# Tuning a nanobody against tRNA-specific adenosine deaminase

A tryptophan on a helix near the target's N terminus is the landmark of this site. The target is a gammaproteobacterial tRNA-specific adenosine deaminase, and the binder is a 121-residue nanobody. All structures and outcomes here are computed predictions, with nothing measured at the bench.

Target: MYEIENVDTIWMRHAIALAAHAEIIGEISVGAVLIQNGKLISYGWNSSIICHDPSAHAEIVALRTGGKVLGNYRLLGTTLYVTLEPCMMCIGAIIHARVYRLVCGAKNSKTEQRSWLKNTLRHPMNNHHVFLTTGVLEKECAYQLNKFFKRQRKT

Starting nanobody: EVQLVESGGGLVQPGGSLRLSCAASGFDFSSYLMSWVRQAPGKGLEWVATISGLLEITDYVDSVKGRFTISRDNAKKSLYLQMNSLRAEDTAVYYCAKVETEGGKFSADYRGQGTLVTVSS

This is the structural model for those sequences.
């Protein structure tokens, strides 16, 4: 039986490639893919600047497209891969969409951000619980994001 | 119904090359990860390589890196494995597999009948 990390690694590399596209068009290098029963349902990359939409994060774009593809705002049995741990807005959307599992690459450089992510997903007021996996290709995802900010300082 | 039909196996000398093919039908081929797995005589299944559909992102077991190349043609619903610099330890039945996730675990429940590769020493 093939190990879990190999499947998660392949999908996270897919999200990393999408994040590279965001960088090319002047967006923060964040990418996301949405999977259901091994099938690629949808994907997204950060589009806030180009779409003039403060909510157009990679996760939100992937969830919106996923809803259209599945014909339902409830995205049951799905796994969302994202190259950077999501913000509070995206966590709320992920829970509301009933995503089964969230898989993250890079963490926020603050320990409080990771603790906040876990606590928010496990909050007793939630009517849905999301399984969380972190640190998948963490160094590669972090390098990609740092490369973007380094290039922004040079231009 | 999911159907996977492997071909291209045969007898080859060490250092030789073979190209395996897999014809897929009955599912949305381009939306799935596809893998080659192999089974040496008397042993369990070993993962060899995986390729994603959209961006064709690849990964390989360490023992075949630099020697094997996985590829796919989404228009023809076909998966390939180019095997170079073959060694006796590559002798196995090779299976084409549709990758599905069950609770975050890899499963090769959907695979074909296999094609035998024999590398004579």
């Amino acid at each position: 039986m093939y190990e879990i990390e190999n499947v998660d690694t392949i999908w996270m590399r897919h999200a990393i490639a999408l994040a590279a596209h965001a960088e090319i068009i002047g967006e923060i290098s964040v990418g996301a893919v949405l999977i259901q029963n091994g099938k690629l349902i949808s994907y997204g990359w950060n589009s806030s600047i180009i779409c003039h939409d403060p909510s157009a994060h990679a996760e939100i774009v992937a969830l919106r497209t996923g809803g259209k593809v599945l014909g339902n705002y409830r995205l049951l049995g799905t796994t969302l891969y994202v190259t950077l741990e999501p913000c509070m807005m995206c966590i709320g959307a992920i829970i509301h969409a009933r995503v089964y599992r969230l898989v993250c690459g890079a963490k926020n450089s603050k320990t409080e951000q990771r603790s906040w992510l876990k606590n928010t997903l496990r909050h007793p007021m939630n009517n849905h619980h999301v399984f969380l996996t972190t640190g998948v290709l963490e160094k590669e995802c972090a390098y990609q994001l740092n490369k973007f900010f380094k290039r922004q300082r040079k231009t | 119904e999911v159907q996977l039909v492997e071909s291209g196996g045969g007898l080859v000398q060490p250092g030789g090359s073979l190209r395996l093919s897999c014809a897929a039908s009955g599912f949305d081929f381009s939306s799935y990860l596809m893998s080659w797995v192999r089974q040496a005589p008397g042993k369990g299944l070993e993962w060899v390589a995986t390729i994603s559909g959209l961006l064709e992102i690849t990964d390989y077991v360490d023992s075949v890196k630099g020697r094997f190349t996985i590829s796919r043609d989404n228009a023809k619903k076909s998966l390939y494995l180019q095997m170079n610099s073959l060694r006796a330890e590559d002798t196995a039945v090779y299976y084409c597999a549709k990758v599905e996730t069950e609770g975050g675990k890899f499963s090769a429940d959907y695979r074909g009948q296999g094609t035998l590769v024999t590398v004579s020493s």

Numbering runs sequentially along each chain, without an antibody scheme. Residues belong to the binder unless marked as the target's.

## 1. F106Y

F106 in CDR3 rests against target Y2 and V7. Predicted binding by the F106Y variant far surpasses that of the starting design, and the change is kept.

Y106 lies against target V7 and W11, hydrogen-bonds to target Y81 and pairs backbones with target I4. The added hydroxyl probably anchors the ring by giving it a polar partner in a hydrophobic patch.

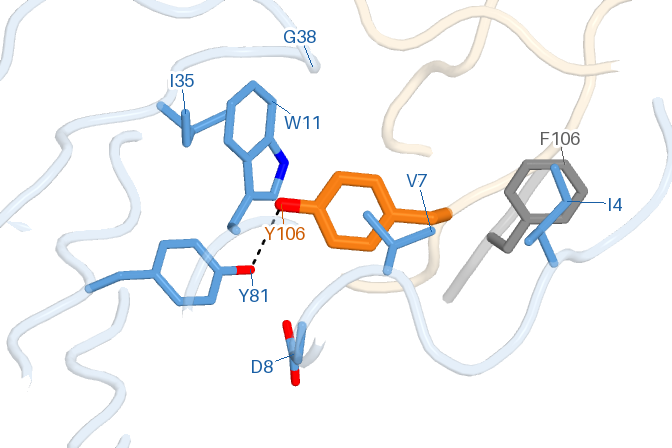
F106Y near target I4, V7, W11 and Y81, with the old side chain gray, the new one orange and target residues blue. Only one of the repeated predictions is pictured each time, with dashes for its possible hydrogen bonds; some don't hold up in repeat predictions, and the text doesn't count them.

## 2. S107I

Next door, S107 touches target M1. If S107I is applied, predicted binding goes up sharply, so this change also carries forward.

I107 reaches both target M1 and Y2. A branched side chain likely covers their nonpolar surfaces better than little serine can.

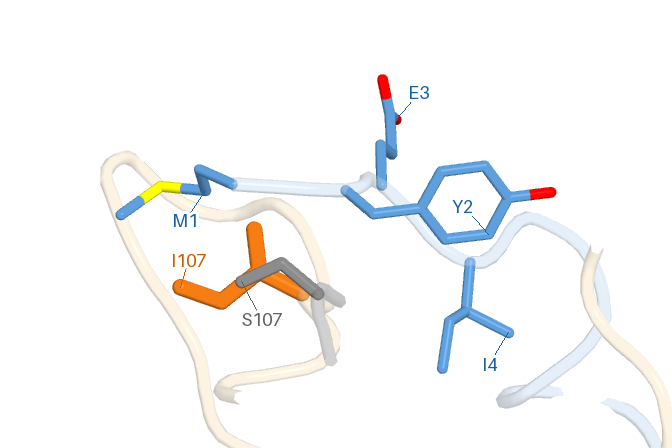
S107I beside target M1, Y2, E3 and I4.

## 3. T58L

T58 in CDR2 only grazes target I10. When you put T58L into the binder, modelled affinity holds, and T58 stays.

Leucine finds no lasting contact, suggesting that this position contributes little. The hydrogen bond from S52 to target H14 disappears without evident cost.

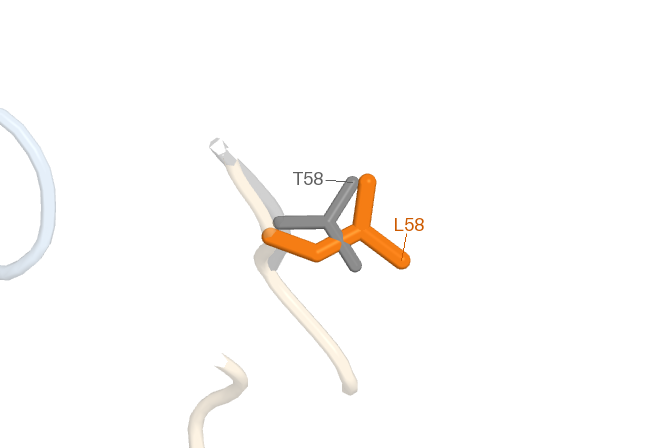
T58L, with no target residue close enough to be drawn.

## 4. Y106T+Y110V

Y106 engages target I4, V7, W11 and Y81, while Y110 in CDR3 just brushes target M1. Predicted binding by this variant falls far behind the best design so far, and both tyrosines stay.

T106 keeps target I4 and V7 but loses target W11 and Y81. V110 has no steady partner, and framework W47 loses contacts too. The missing ring at 106 is the likelier cause, though the changes are not separated.

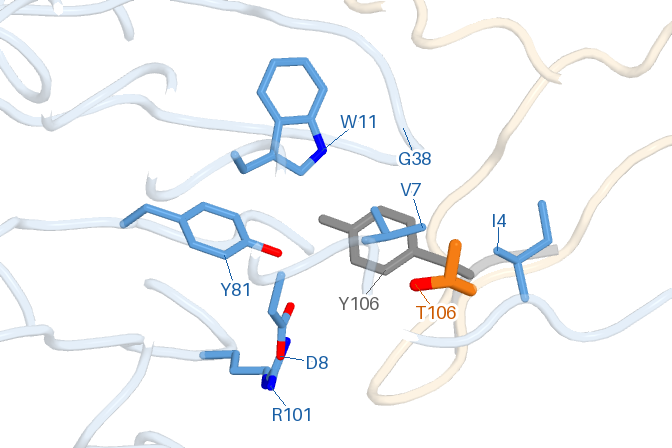
Y106T among target I4, V7, W11 and Y81.

## 5. E102D+Y106F

E102 in CDR3 skims target M1, and the Y106 hydroxyl bonds to target Y81. With E102D+Y106F applied, binding is expected to drop steeply. Neither change is kept.

F106 still meets target I4, V7 and W11 but cannot make that side-chain hydrogen bond, while D102 makes no stable contact. Read alongside variant 1, this points to the hydroxyl, although E102D may contribute.

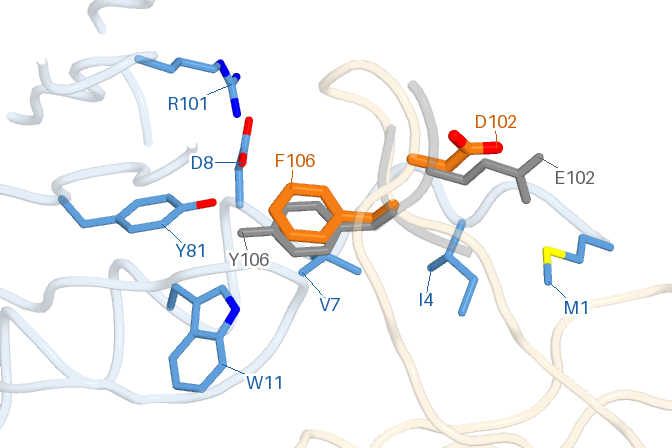
Y106F and E102D with target M1, V7, W11 and Y81.

## 6. S31D+Y32D

In CDR1, S31 touches target K39 and pairs backbones with target L40, while Y32 covers target G38 and K39. Put in both aspartates and computed affinity falls heavily, so the pair is dropped.

D31 loses the backbone bond, D32 touches only target K39, and the salt bridge from D28 to that lysine is gone. Three nearby carboxylates may repel one another more than one lysine can offset.

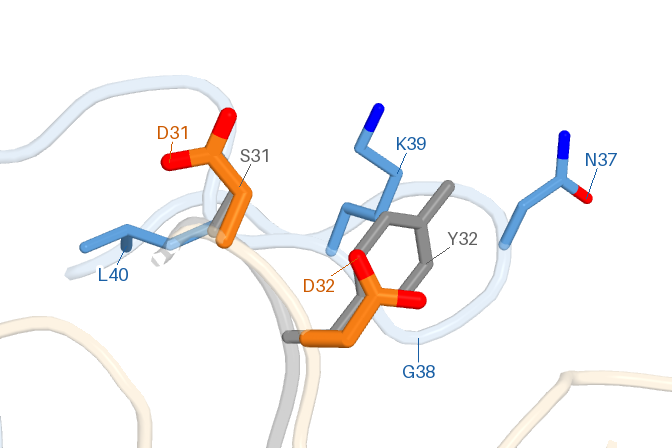
S31D and Y32D facing target N37, G38, K39 and L40.

## 7. L55F+E100S

L55 in CDR2 leans on target H14, and E100 in CDR3 hardly reaches target N37 and G38. Predicted binding by this variant surpasses that of the best design so far, and both changes carry forward.

F55 spans target H14, A17 and L18, and L54 also gains target H14. S100 remains marginal. A broad ring covering more of the helix is a plausible explanation, but neither change is tested alone.

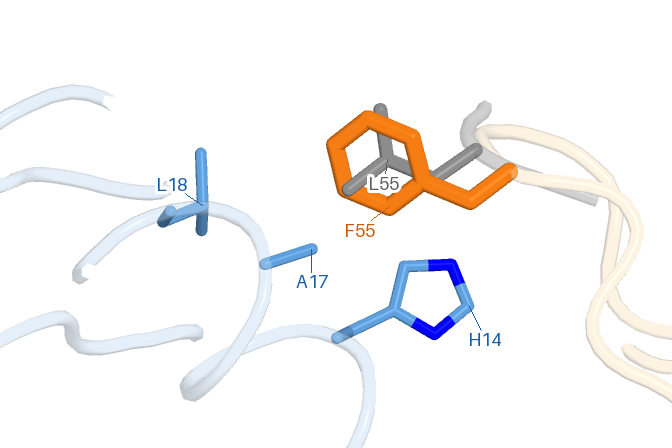
L55F against target H14, A17 and L18.

## 8. Y32D

Y32 lies over target G38 and K39. If Y32D is applied alone, modelled binding goes down a long way, and tyrosine stays.

D32 forms a salt bridge with target K39, but D28 loses its own. The binder apparently trades one ion pair for another while giving up the ring's packing.

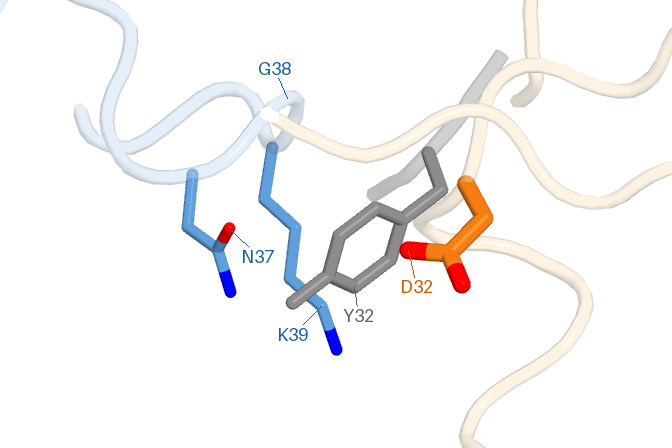
Y32D next to target N37, G38 and K39.

## 9. Y32Q

Here a neutral amide replaces the same ring over target G38 and K39. When you put in Y32Q, predicted affinity falls, and the change is set aside.

Q32 hydrogen-bonds to the backbone of target N37, and L33 gains a backbone bond to target G38 while losing target I10. The new polar contacts seem not to repay the lost aromatic surface.

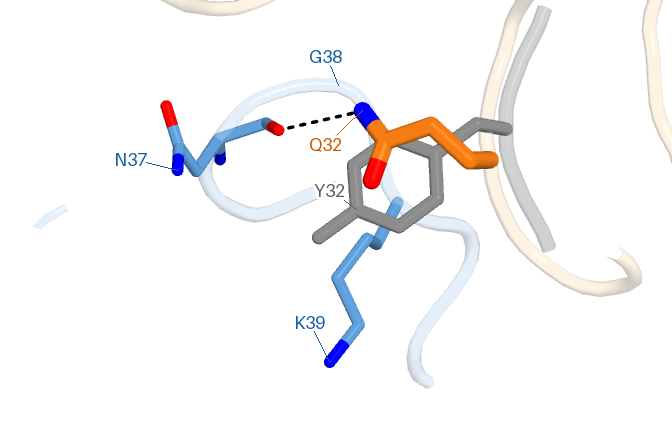
Y32Q alongside target N37, G38 and K39.

## 10. F55Y

F55 sits across target H14, A17 and L18. Computed binding by the F55Y variant resembles that of the best design so far, so F55 remains.

Y55 keeps those contacts and adds a hydrogen bond to target H21, while L54 loses target L40. The new bond may simply replace one that the hydroxyl would make with water.

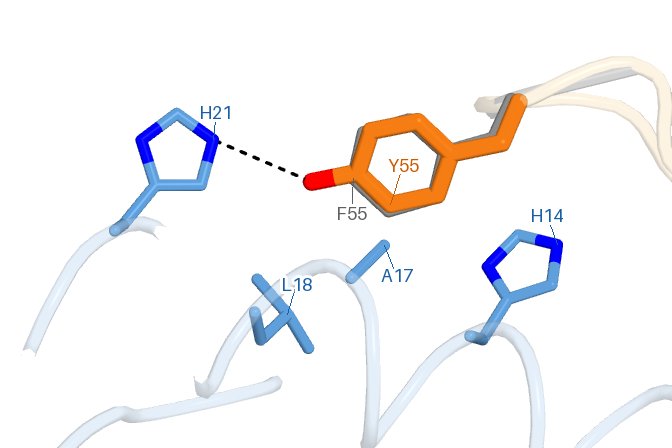
F55Y with target H14, A17, L18 and H21.

## 11. S100Y+A108Y

S100 is at the fringe of target N37 and G38. A108 in CDR3 nestles against target Y2 and I4, pairing backbones with the former. If both become tyrosine, predicted binding drops sharply, and neither is kept.

Binder Y100 stays peripheral, while Y108 loses the backbone bond and touches target E3 instead. Framework L45 and W47 also lose target Y2. Bulk at 108 probably displaces the target's N-terminal tail, though S100Y could share the blame.

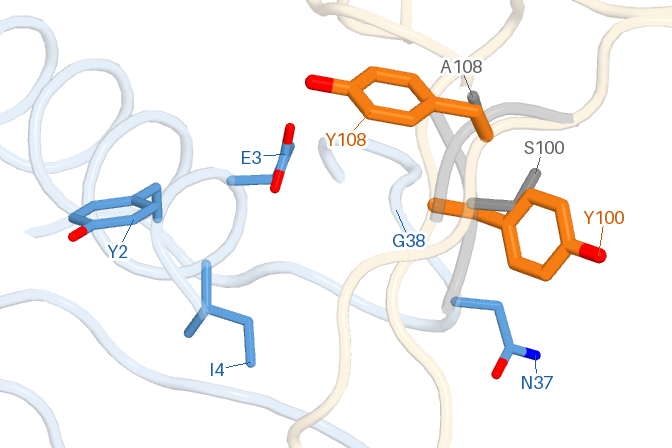
A108Y and S100Y near target Y2, E3, I4, N37 and G38.

## 12. I107T

I107 contacts target M1 and Y2. When you put in I107T, expected affinity holds, and isoleucine is retained.

T107 touches both residues. Threonine branches at the beta carbon as isoleucine does, so shape may matter more here than being fully hydrophobic.

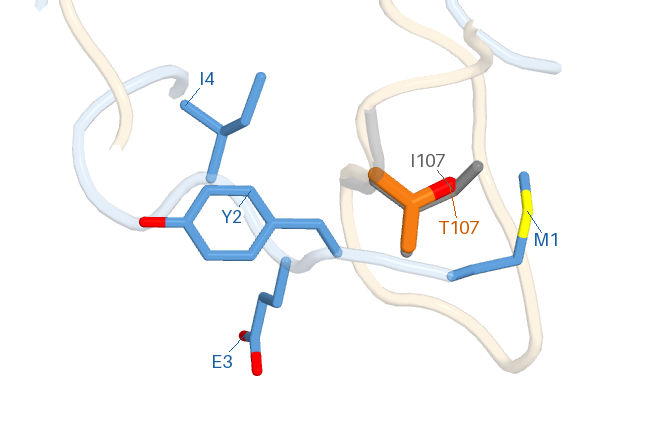
I107T by target M1, Y2, E3 and I4.

## 13. L33A

L33 in CDR1 fits against target V7, I10 and W11. Predicted binding by the L33A variant trails that of the best design so far, so leucine stays.

Alanine makes only glancing contact with target W11 and G38. Its methyl group is presumably too short to cover this hydrophobic face of the helix.

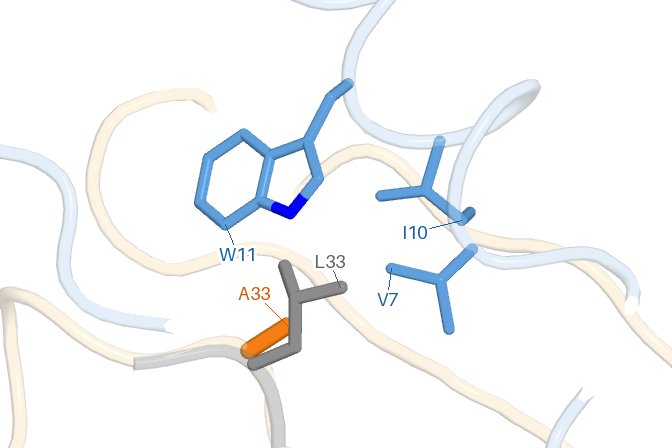
L33A opposite target V7, I10 and W11.

## 14. I57N

I57 in CDR2 lies along target R13 and H14. If I57N is applied, computed binding goes down, and the change is dropped.

N57 scarcely reaches either residue. S52 also loses its hydrogen bond to target H14, and L54 leaves target Y43, suggesting that isoleucine helps seat the whole loop.

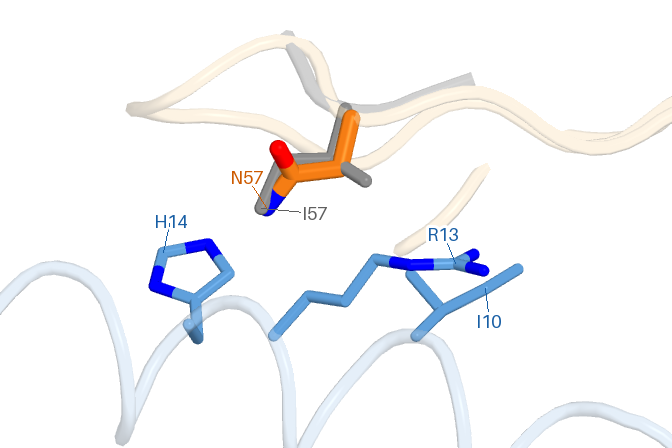
I57N near target I10, R13 and H14.

## 15. L33M+I57W

L33 meets target V7, I10 and W11, and I57 meets target R13 and H14. Put in both replacements and modelled affinity falls, so neither carries forward.

M33 and W57 keep the same partners, so their own contacts do not explain the result. W47 loses target I4 and N6, and L54 loses target H14, perhaps because one or both longer side chains shift the binder.

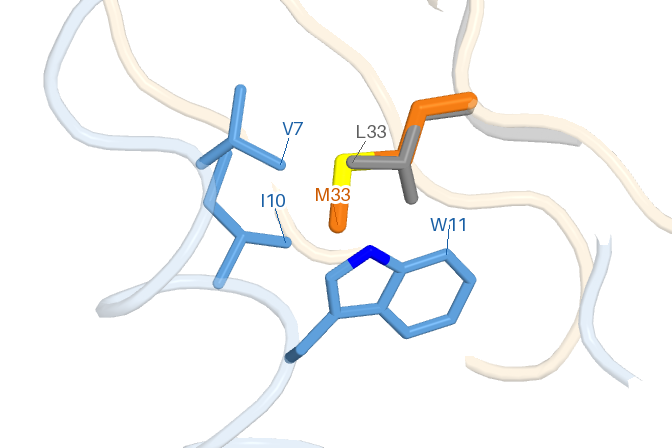
L33M against target V7, I10 and W11.

## 16. S31Q+T101S

S31 contacts target K39 and L40, while T101 in CDR3 touches and hydrogen-bonds to target N37. Predicted binding by this variant is similar to that of the best design so far, which stands unchanged.

Q31 preserves the backbone bond to target L40 and adds a hydrogen bond to target K39. S101 loses its hydrogen bond, and W47 and D59 lose contacts with target N6. The gains and losses may cancel.

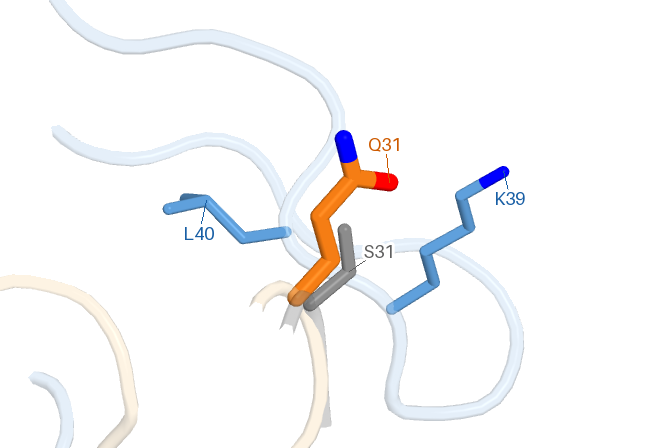
S31Q beside target K39 and L40.

## 17. I107V

This change trims one carbon from I107, which rests on target M1 and Y2. If I107V is applied, binding is expected to stay flat, and I107 remains.

Valine keeps both contacts, again suggesting that a compact beta-branched side chain is enough.

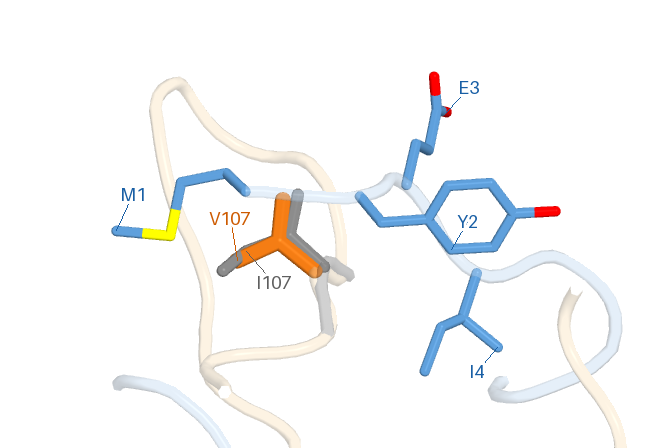
I107V next to target M1, Y2, E3 and I4.

## What this target wants

The best design overall is variant 7, carrying L55F+E100S+F106Y+S107I. Its predicted binding is far better than that of the start, and its interface is modelled with confidence.

Final nanobody: EVQLVESGGGLVQPGGSLRLSCAASGFDFSSYLMSWVRQAPGKGLEWVATISGLFEITDYVDSVKGRFTISRDNAKKSLYLQMNSLRAEDTAVYYCAKVSTEGGKYIADYRGQGTLVTVSS

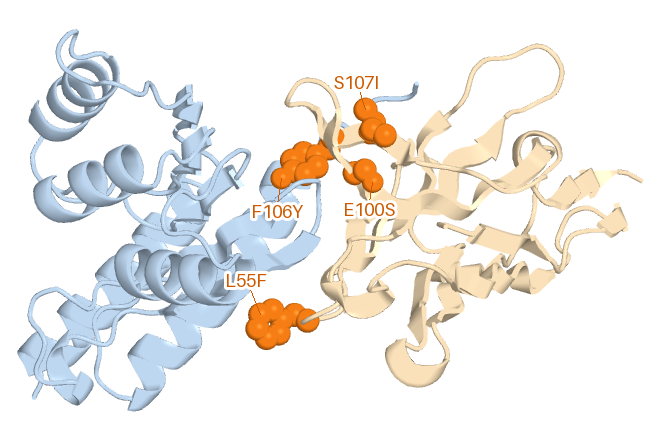
The whole final complex, with the target pale blue, the binder pale orange and side chains that differ from the start as orange spheres.

In CDR3, the predictions favor tyrosine at 106, with its ring against target V7 and W11 and its hydroxyl at target Y81. They also favor a beta-branched residue at 107 (isoleucine, valine or threonine) and probably a small one at 108, letting the target's tail pair with the loop and lie against the framework.

Along the target helix, they favor leucine at 33, isoleucine at 57 and probably an aromatic ring at 55. Around target G38, K39 and L40, they favor keeping Y32, the D28 salt bridge and the backbone bond from position 31.

The predictions argue against crowding target K39 with extra acids, or trading the packing residues at 32, 33 and 57 for small or polar ones. An added hydrogen bond is no guarantee of better predicted binding, especially when it costs existing packing.